User: A phenylalanine on a loop, near leucines and charged side chains, marks this site on a winged helix-turn-helix transcriptional regulator from Hamadaea.

The target sequence is: MVSLSPMSTLAATREDLSAATVGETDADPSPRRPELELNVDARTATLLDAPIRFTRREFDLLLFLTQHAGICFTRLQLLRSVWGHEFSGERTVDVHVRRVRVKLAGFGPTVSTVHGFGYRLDDVDRVRIVHVR

The starting minibinder, 80 residues long, is: SPGLTPDEERLILRAGRLFRRFWRKEYQGPRLYELLRALREVARDIEEAKKTANELGRYAYDILLSMINSAIARLEELAQ

Folding the sequences together gives this model.
């Protein structure tokens, strides 16, 4: 086991984000350039041009909400659509939303709580879904 | 987000907004010094908040500090 398993993702992400911020590429300065990119085919993500890791279910949840941005989903709807079952209980959705929010660290889209109902993705202009090989 | 206080959430959002200005290169002329000062302030606030943060909060703060410190170094270089 590498000492950086979960924290090496953080450490590598920090180093990768630092490299990205020094302008290695001539990034488009447009105010609408997406902060988060989700690659469906590779199941990878970049945040501000640096790799960021999501677990399988974190990625699936974020991708689903992004594909249906603006639509509110109940926790049960999310269990069915993302987990494919209801065994895990509604708290599982809350835990995954929390982990996604923390990993985004205030960048990219917003996973909004709709109190009494569930979750919705807002600020979809800050995320792009790509299909590359 | 769950697991963070409202003050911690506001700090994360403030840091994100400042870094976004750097990433979008919104620092020409006197804005460079304004942004540099603000980044230094938020870095100090994050370092302080990190002392009492739980594991989830420390994770978020570590990401932000790495990004913000890189931005500070770059702006200091440009200011010379």
């Amino acid at each position: 086991m590498v000492s950086l398993s979960p924290m090496s993702t953080l450490a590598a992400t920090r180093e990768d984000l630092s490299a990205a911020t020094v302008g290695e590429t001539d990034a488009d300065p447009s105010p609408r350039r997406p902060e988060l990119e989700l690659n469906v085919d590779a199941r990878t993500a970049t945040l501000l041009d640096a790799p960021i890791r999501f677990t399988r279910r974190e990625f699936d949840l974020l991708l689903f909400l992004t594909q249906h941005a603006g639509i509110c989903f109940t926790r049960l709807q999310l269990l069915r659509s993302v987990w494919g079952h209801e065994f895990s209980g509604e708290r599982t959705v809350d835990v995954h939303v929390r982990r996604v929010r923390v990993k985004l660290a205030g960048f990219g889209p917003t996973v909004s709580t709709v109190h009494g109902f569930g979750y919705r993705l807002d600020d979809v202009d800050r995320v792009r879904i790509v299909h590359v090989r | 987000s769950p697991g963070l206080t409202p003050d911690e959430e506001r700090l994360i959002l403030r840091a994100g907004r400042l870094f976004r200005r750097f990433w979008r290169k919104e620092y020409q002329g006197p804005r460079l010094y304004e942004l540099l000062r603000a980044l230094r302030e938020v870095a100090r606030d994050i370092e302080e908040a990190k002392k009492t943060a739980n594991e989830l909060g420390r994770y978020a703060y570590d990401i932000l500090l790495s990004m913000i410190n890189s931005a500070i170094a770059r702006l200091e270089e440009l200011a010379q």

How are its variants compared?

Advisor: Each trial makes one or more substitutions in the baseline, the best design so far, and is judged against it. All structures and outcomes are computed predictions about the interface, not measurements.

User: Where does a variant with L56→D and L64→R stand against the starting design?

Advisor: Behind it in predicted binding. On the binder's helix 3, L56 rests against target R98 and V102, while L64 grazes that loop phenylalanine, target F107. The variant has no reliable placement. Adding charges near nonpolar surface may be costly, but this trial cannot separate the two substitutions.

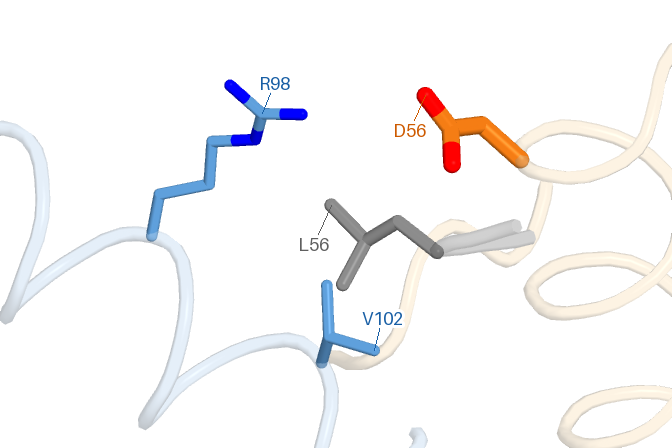
L56→D is overlaid on the earlier pose, with the old side chain gray, the new one orange, and target R98 and V102 blue. These views use one predicted model apiece and draw its polar contacts as dashes; the discussion ignores those that don't recur across predictions.

User: Would you expect I12→L with W23→R to help the binder engage the target?

Advisor: No, the pair should hinder engagement. On binder helix 1, I12 only brushes target A105, but W23 lies against target R33, E35, L48 and D49 and hydrogen-bonds to D49. The variant's pose is uncertain, though losing that broad aromatic contact is a plausible cause.

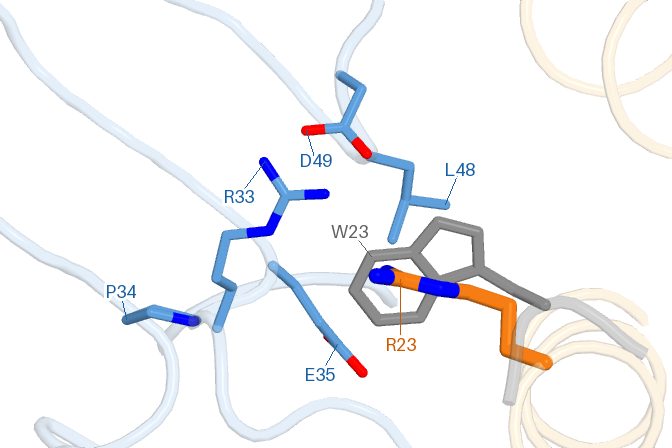
W23→R is shown with target R33, E35, L48 and D49.

User: Tell me whether S1→T leaves binding better or worse.

Advisor: Neither; predicted binding looks about equal. S1, in the binder's opening loop, has no lasting contact, and threonine just reaches target R98 in a shifted pose. So marginal a contact seems to add little, and S1 stays.

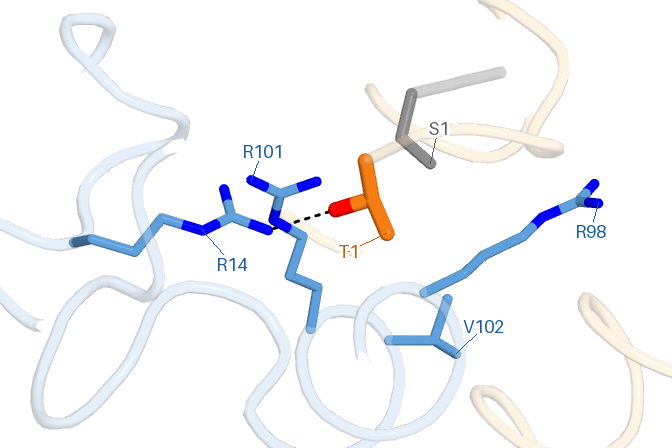
S1→T appears in the new pose near target R98 and V102.

User: Where does I63→K with S70→A stand relative to the baseline?

Advisor: About level, as modelled. The pose shifts, and lysine gives up the faint contact that I63, on helix 3, makes with target K103. Position 70 makes no steady contact as serine or alanine, so there is apparently little to lose. Neither substitution is kept.

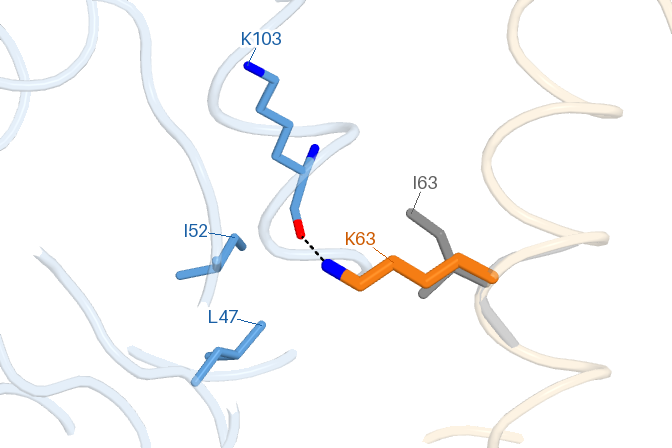
I63→K appears in the new pose with target L47, I52 and K103.

User: Should F19→D with I63→T help engagement?

Advisor: No, it is expected to hinder it. In the baseline, F19 on helix 1 sits against target L48, and I63 skims target K103. The variant cannot be placed with confidence. A carboxylate would be a poor partner for leucine, although the threonine may also contribute.

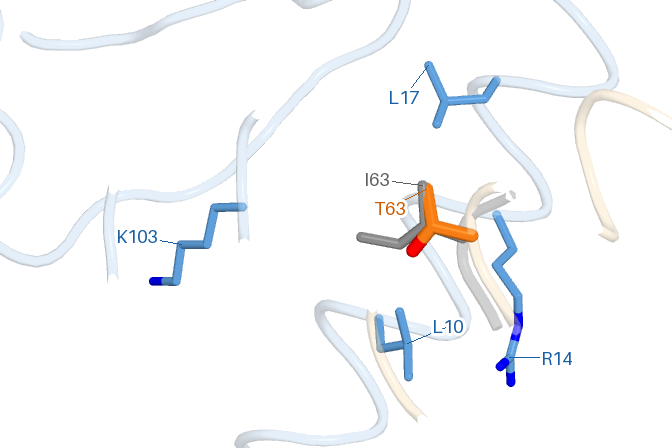
I63→T is overlaid on the earlier pose with target L10, R14, L17 and K103.

User: Is binding better or worse with L13→A and L56→D?

Advisor: Better, by prediction, and this becomes the baseline. Position 13 on helix 1 has no steady contact before or after. The pose shifts, and D56 keeps leucine's contact with target V102 while forming a salt bridge with target R98. That charge pairing is a likely benefit, though L13→A could act indirectly. The result also suggests that L64→R was the liability when it accompanied L56→D.

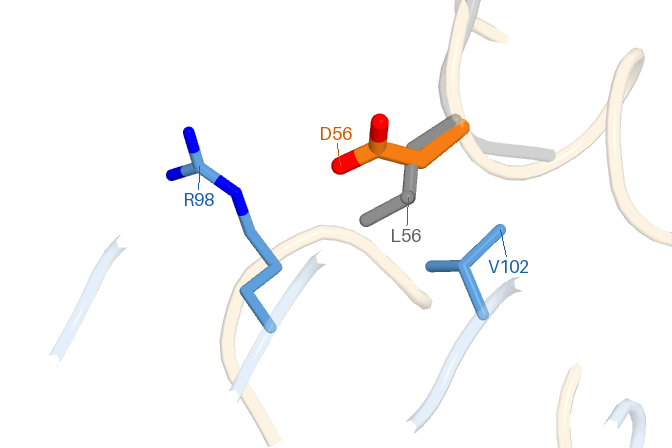
L56→D appears in the new pose beside target R98 and V102.

User: Where does L64→W stand against this new baseline?

Advisor: Behind it in the predictions. L64 now rests on target F107. Tryptophan reaches target L47, L48 and A105 as well, but the binder adopts a different pose. The large ring probably forces a less favorable fit, so touching more residues need not mean a better interface.

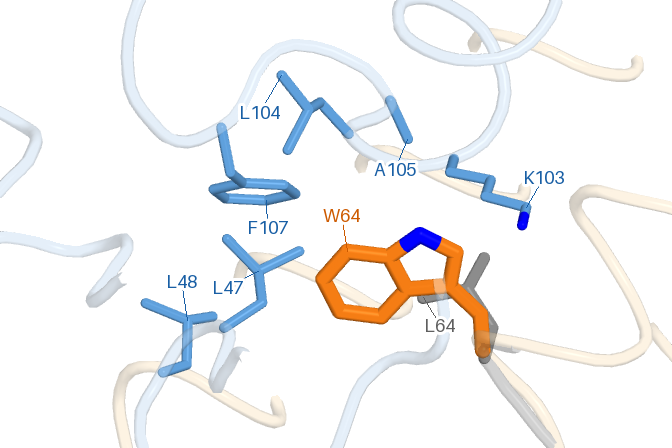
L64→W appears in the new pose among target L47, L48, A105 and F107.

User: Would you expect G16→D to help?

Advisor: No, it is predicted to hinder engagement severely. G16 on helix 1 lies just within reach of target F107, and no dependable pose emerges with aspartate. Glycine leaves room for the target loop, whereas aspartate probably puts both bulk and an unpaired charge beside the aromatic ring.

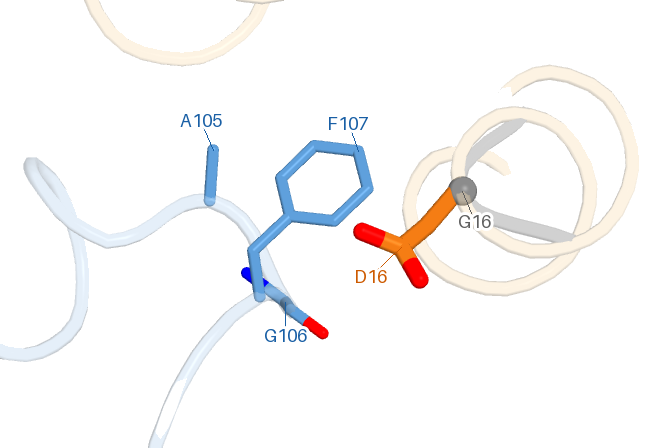
G16→D is overlaid on the earlier pose by target A105, G106 and F107.

User: Does L64→Y leave binding better or worse?

Advisor: Worse, as computed. Tyrosine trades leucine's contact with target F107 for contact with target A105 and a hydrogen bond to its backbone. As the pose shifts, binder Y59 gains a hydrogen bond to target K103, but binder D56 leaves target V102. The new polar bonds apparently do not repay the lost packing.

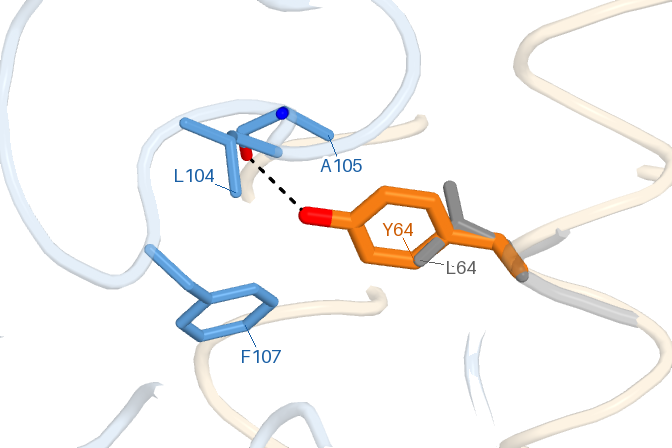
L64→Y appears in the new pose with target L104, A105 and F107.

User: How does I12→V with G16→L compare with the baseline?

Advisor: It falls far behind in predicted binding. Baseline I12 leans on target A105 and G16 grazes target F107, while the variant has no trustworthy placement. Leucine may crowd that loop, and the shorter valine may lose contact with it, but their shares are unknown.

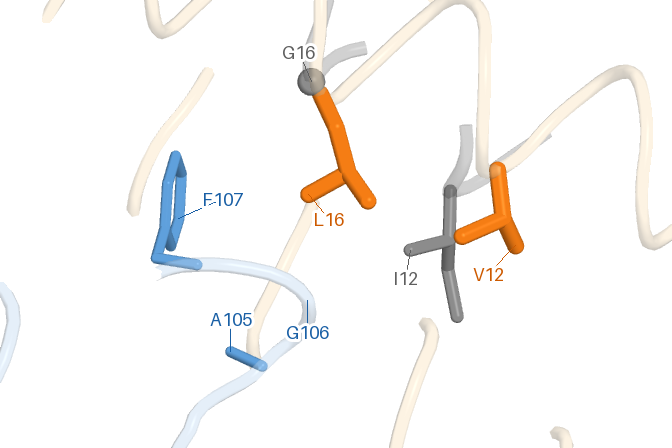
G16→L and I12→V are shown with target A105, G106 and F107.

User: Would G16→V with R20→K help the binder engage?

Advisor: No, modelled engagement seems unaffected, so the baseline stands. R20 on helix 1 forms a salt bridge with target E35, touches target F107 and hydrogen-bonds to the backbone of target G106, near the like charge of target R126. Lysine keeps only the salt bridge and the F107 contact. V16 settles against F107 in a different pose, so position 16 can accept a small nonpolar side chain, at least in this pairing.

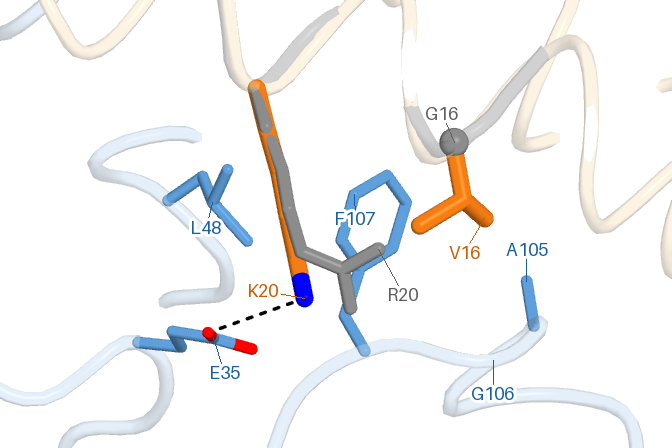
R20→K and G16→V appear in the new pose with target E35, G106 and F107.

User: Tell me whether Y59→F with S66→R makes binding better or worse.

Advisor: Neither; the prediction is about equal, and neither is kept. Despite a shifted pose, either ring at position 59 on helix 3 lies against target V102 and K103, suggesting that the hydroxyl is dispensable. Position 66 makes no lasting contact either way.

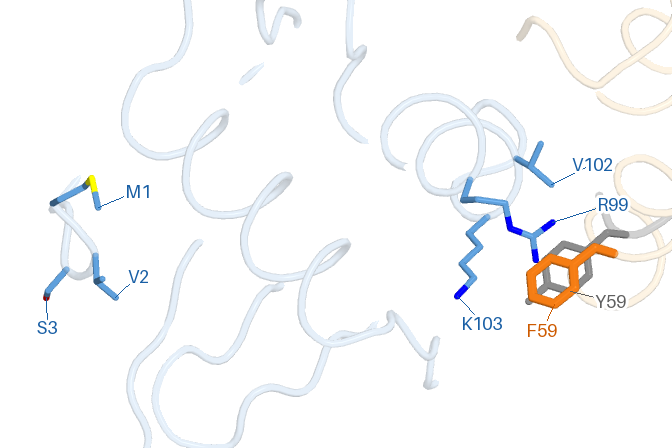
Y59→F is shown with target R99, V102 and K103.

User: Where does R20→I with D56→E stand?

Advisor: Behind the baseline, as predicted. Isoleucine touches target E35, L48 and F107 but loses arginine's salt bridge and backbone hydrogen bond. E56 still pairs with target R98 but leaves target V102. In the shifted pose, binder I63 loses target K103, and binder M67 moves from target L48 to target L10. Either substitution could be responsible.

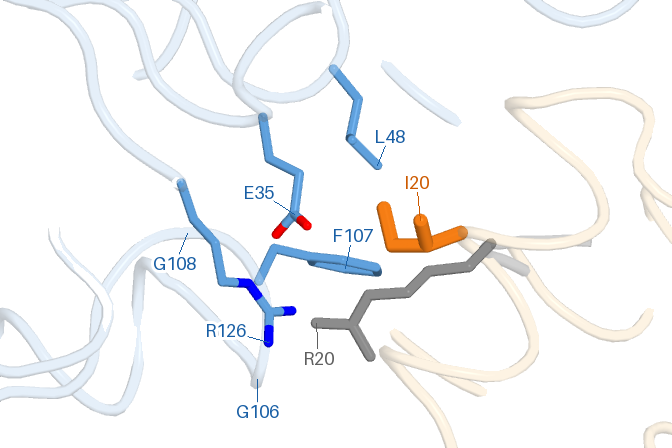
R20→I is shown with target E35, L48, G106, F107 and R126.

User: Do you expect W23→Q with I63→Q to help?

Advisor: No, the pair should greatly hinder engagement. W23 spans target R33, E35, L48 and D49, and I63 rests on target K103 in this baseline. With the glutamines, the pose cannot be reliably predicted. Flexible polar side chains are probably poor replacements for those packing surfaces.

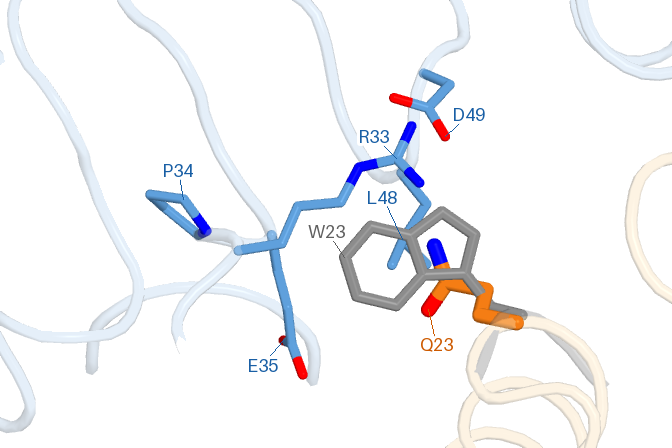
W23→Q is overlaid on the earlier pose with target R33, E35, L48 and D49.

User: Is binding better or worse with W23→Y and L64→A?

Advisor: Far better, by prediction, and both enter the baseline. Tyrosine stays against target L48 and D49, giving up target R33, E35 and the hydrogen bond to D49. Alanine retains leucine's contact with target F107. As the pose shifts, binder I12 and A15 also meet F107, and binder R20 hydrogen-bonds to its backbone. A smaller residue at 64 may let that ring nestle between the helices, consistent with the setbacks from larger ones, but neither substitution is tested alone.

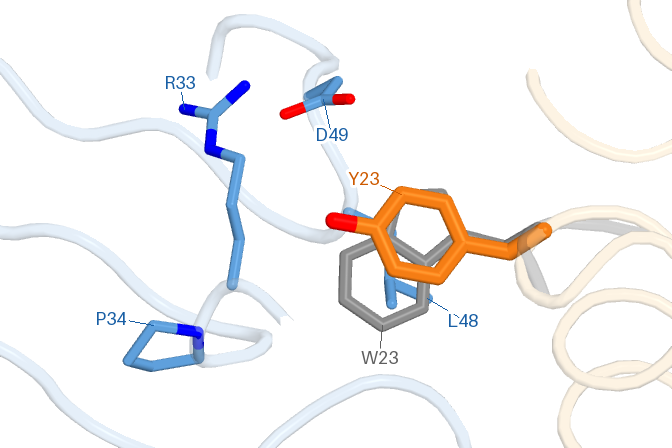
W23→Y appears in the new pose with target R33, P34, L48 and D49.

User: Where does F19→W stand against that baseline?

Advisor: Far behind in computed binding. Either ring touches target L48 and F107, but with tryptophan the pose shifts. Binder I12 and A15 lose F107, and binder R20 loses its bond to that residue's backbone, while binder A60 and I63 gain target A105. The larger ring seems to disrupt the close fit around F107.

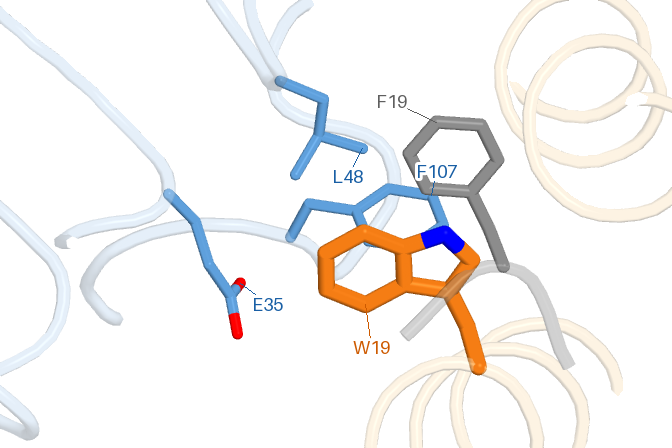
F19→W is shown with target E35, L48 and F107.

User: Would you expect I12→L alone to help?

Advisor: Yes, it should help, and it is carried forward. Isoleucine touches target A105 and F107. Leucine keeps only A105, but the pose shifts and binder I68 reaches F107. Moving the side chain's branch may let the helices settle better, though the contacts do not fully explain the gain. This also points to W23→R as the likelier problem in their earlier pairing.

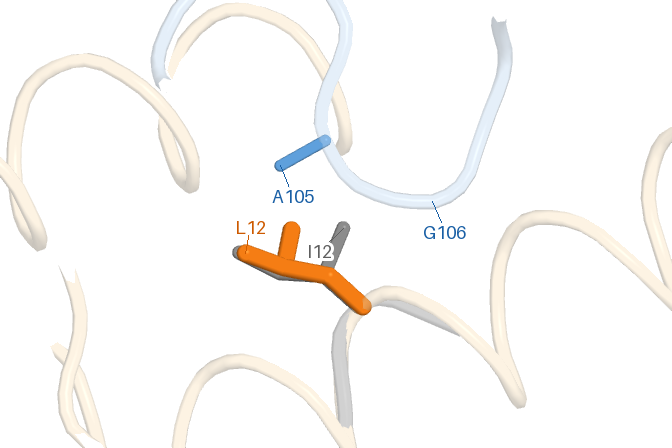
I12→L appears in the new pose beside target A105 and G106.

User: Tell me whether R20→F leaves binding better or worse.

Advisor: Worse, as modelled. R20 pairs with target E35, lies against target L48 and F107, and hydrogen-bonds to the backbones of target G106 and F107. Phenylalanine keeps only L48. The pose shifts, binder R24 loses its own salt bridge to E35, and binder I68 leaves F107. A nonpolar ring apparently cannot replace that polar network.

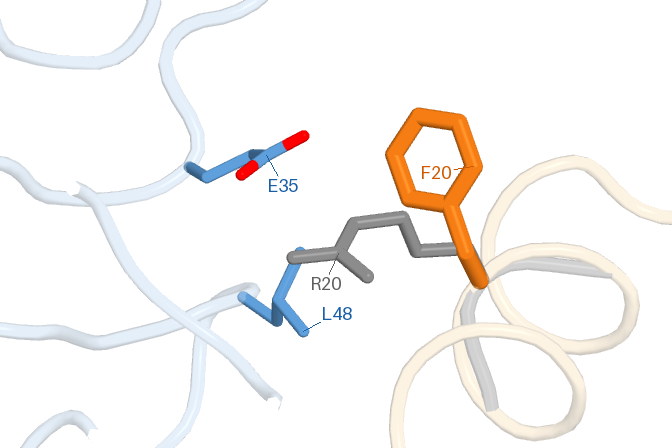
R20→F is shown with target E35 and L48.

User: Which design is best overall?

Advisor: The one carrying I12→L, L13→A, W23→Y, L56→D and L64→A. It is predicted to bind far better than the start, with a confidently modelled interface.

Its sequence is: SPGLTPDEERLLARAGRLFRRFYRKEYQGPRLYELLRALREVARDIEEAKKTANEDGRYAYDIALSMINSAIARLEELAQ

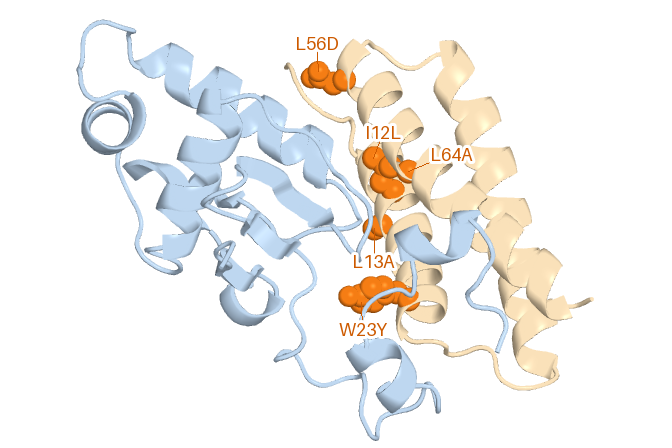
The whole final complex shows the target in pale blue and the binder in pale orange, with side chains that differ from the start as orange spheres.

User: What does this target want from a binder?

Advisor: The predictions favor a close nonpolar fit around target F107, supplied by binder A15, F19, A64, M67 and I68, with L12 against target A105. Size matters here: phenylalanine is preferred to tryptophan at 19, and the best design has alanine at 64. Alongside, they favor an aromatic residue at binder position 23 against target L48 and D49. Binder Y59 covers target V102 and K103, where phenylalanine seems to serve too, and binder I63 adds contact with K103.

They also favor complementary charges around that core. Binder R20 and R24 pair with target E35, with R20 also bonding to the target loop's backbone, and binder D56 pairs with target R98 while touching V102.

The predictions argue against large rings at binder position 64, nonpolar replacements at 20 and aspartate at 16, where glycine is retained. On the weaker evidence of paired substitutions, they also discourage leucine at 16, arginine at 64, and trading the rings at 19 or 23 for charged or flexible polar side chains.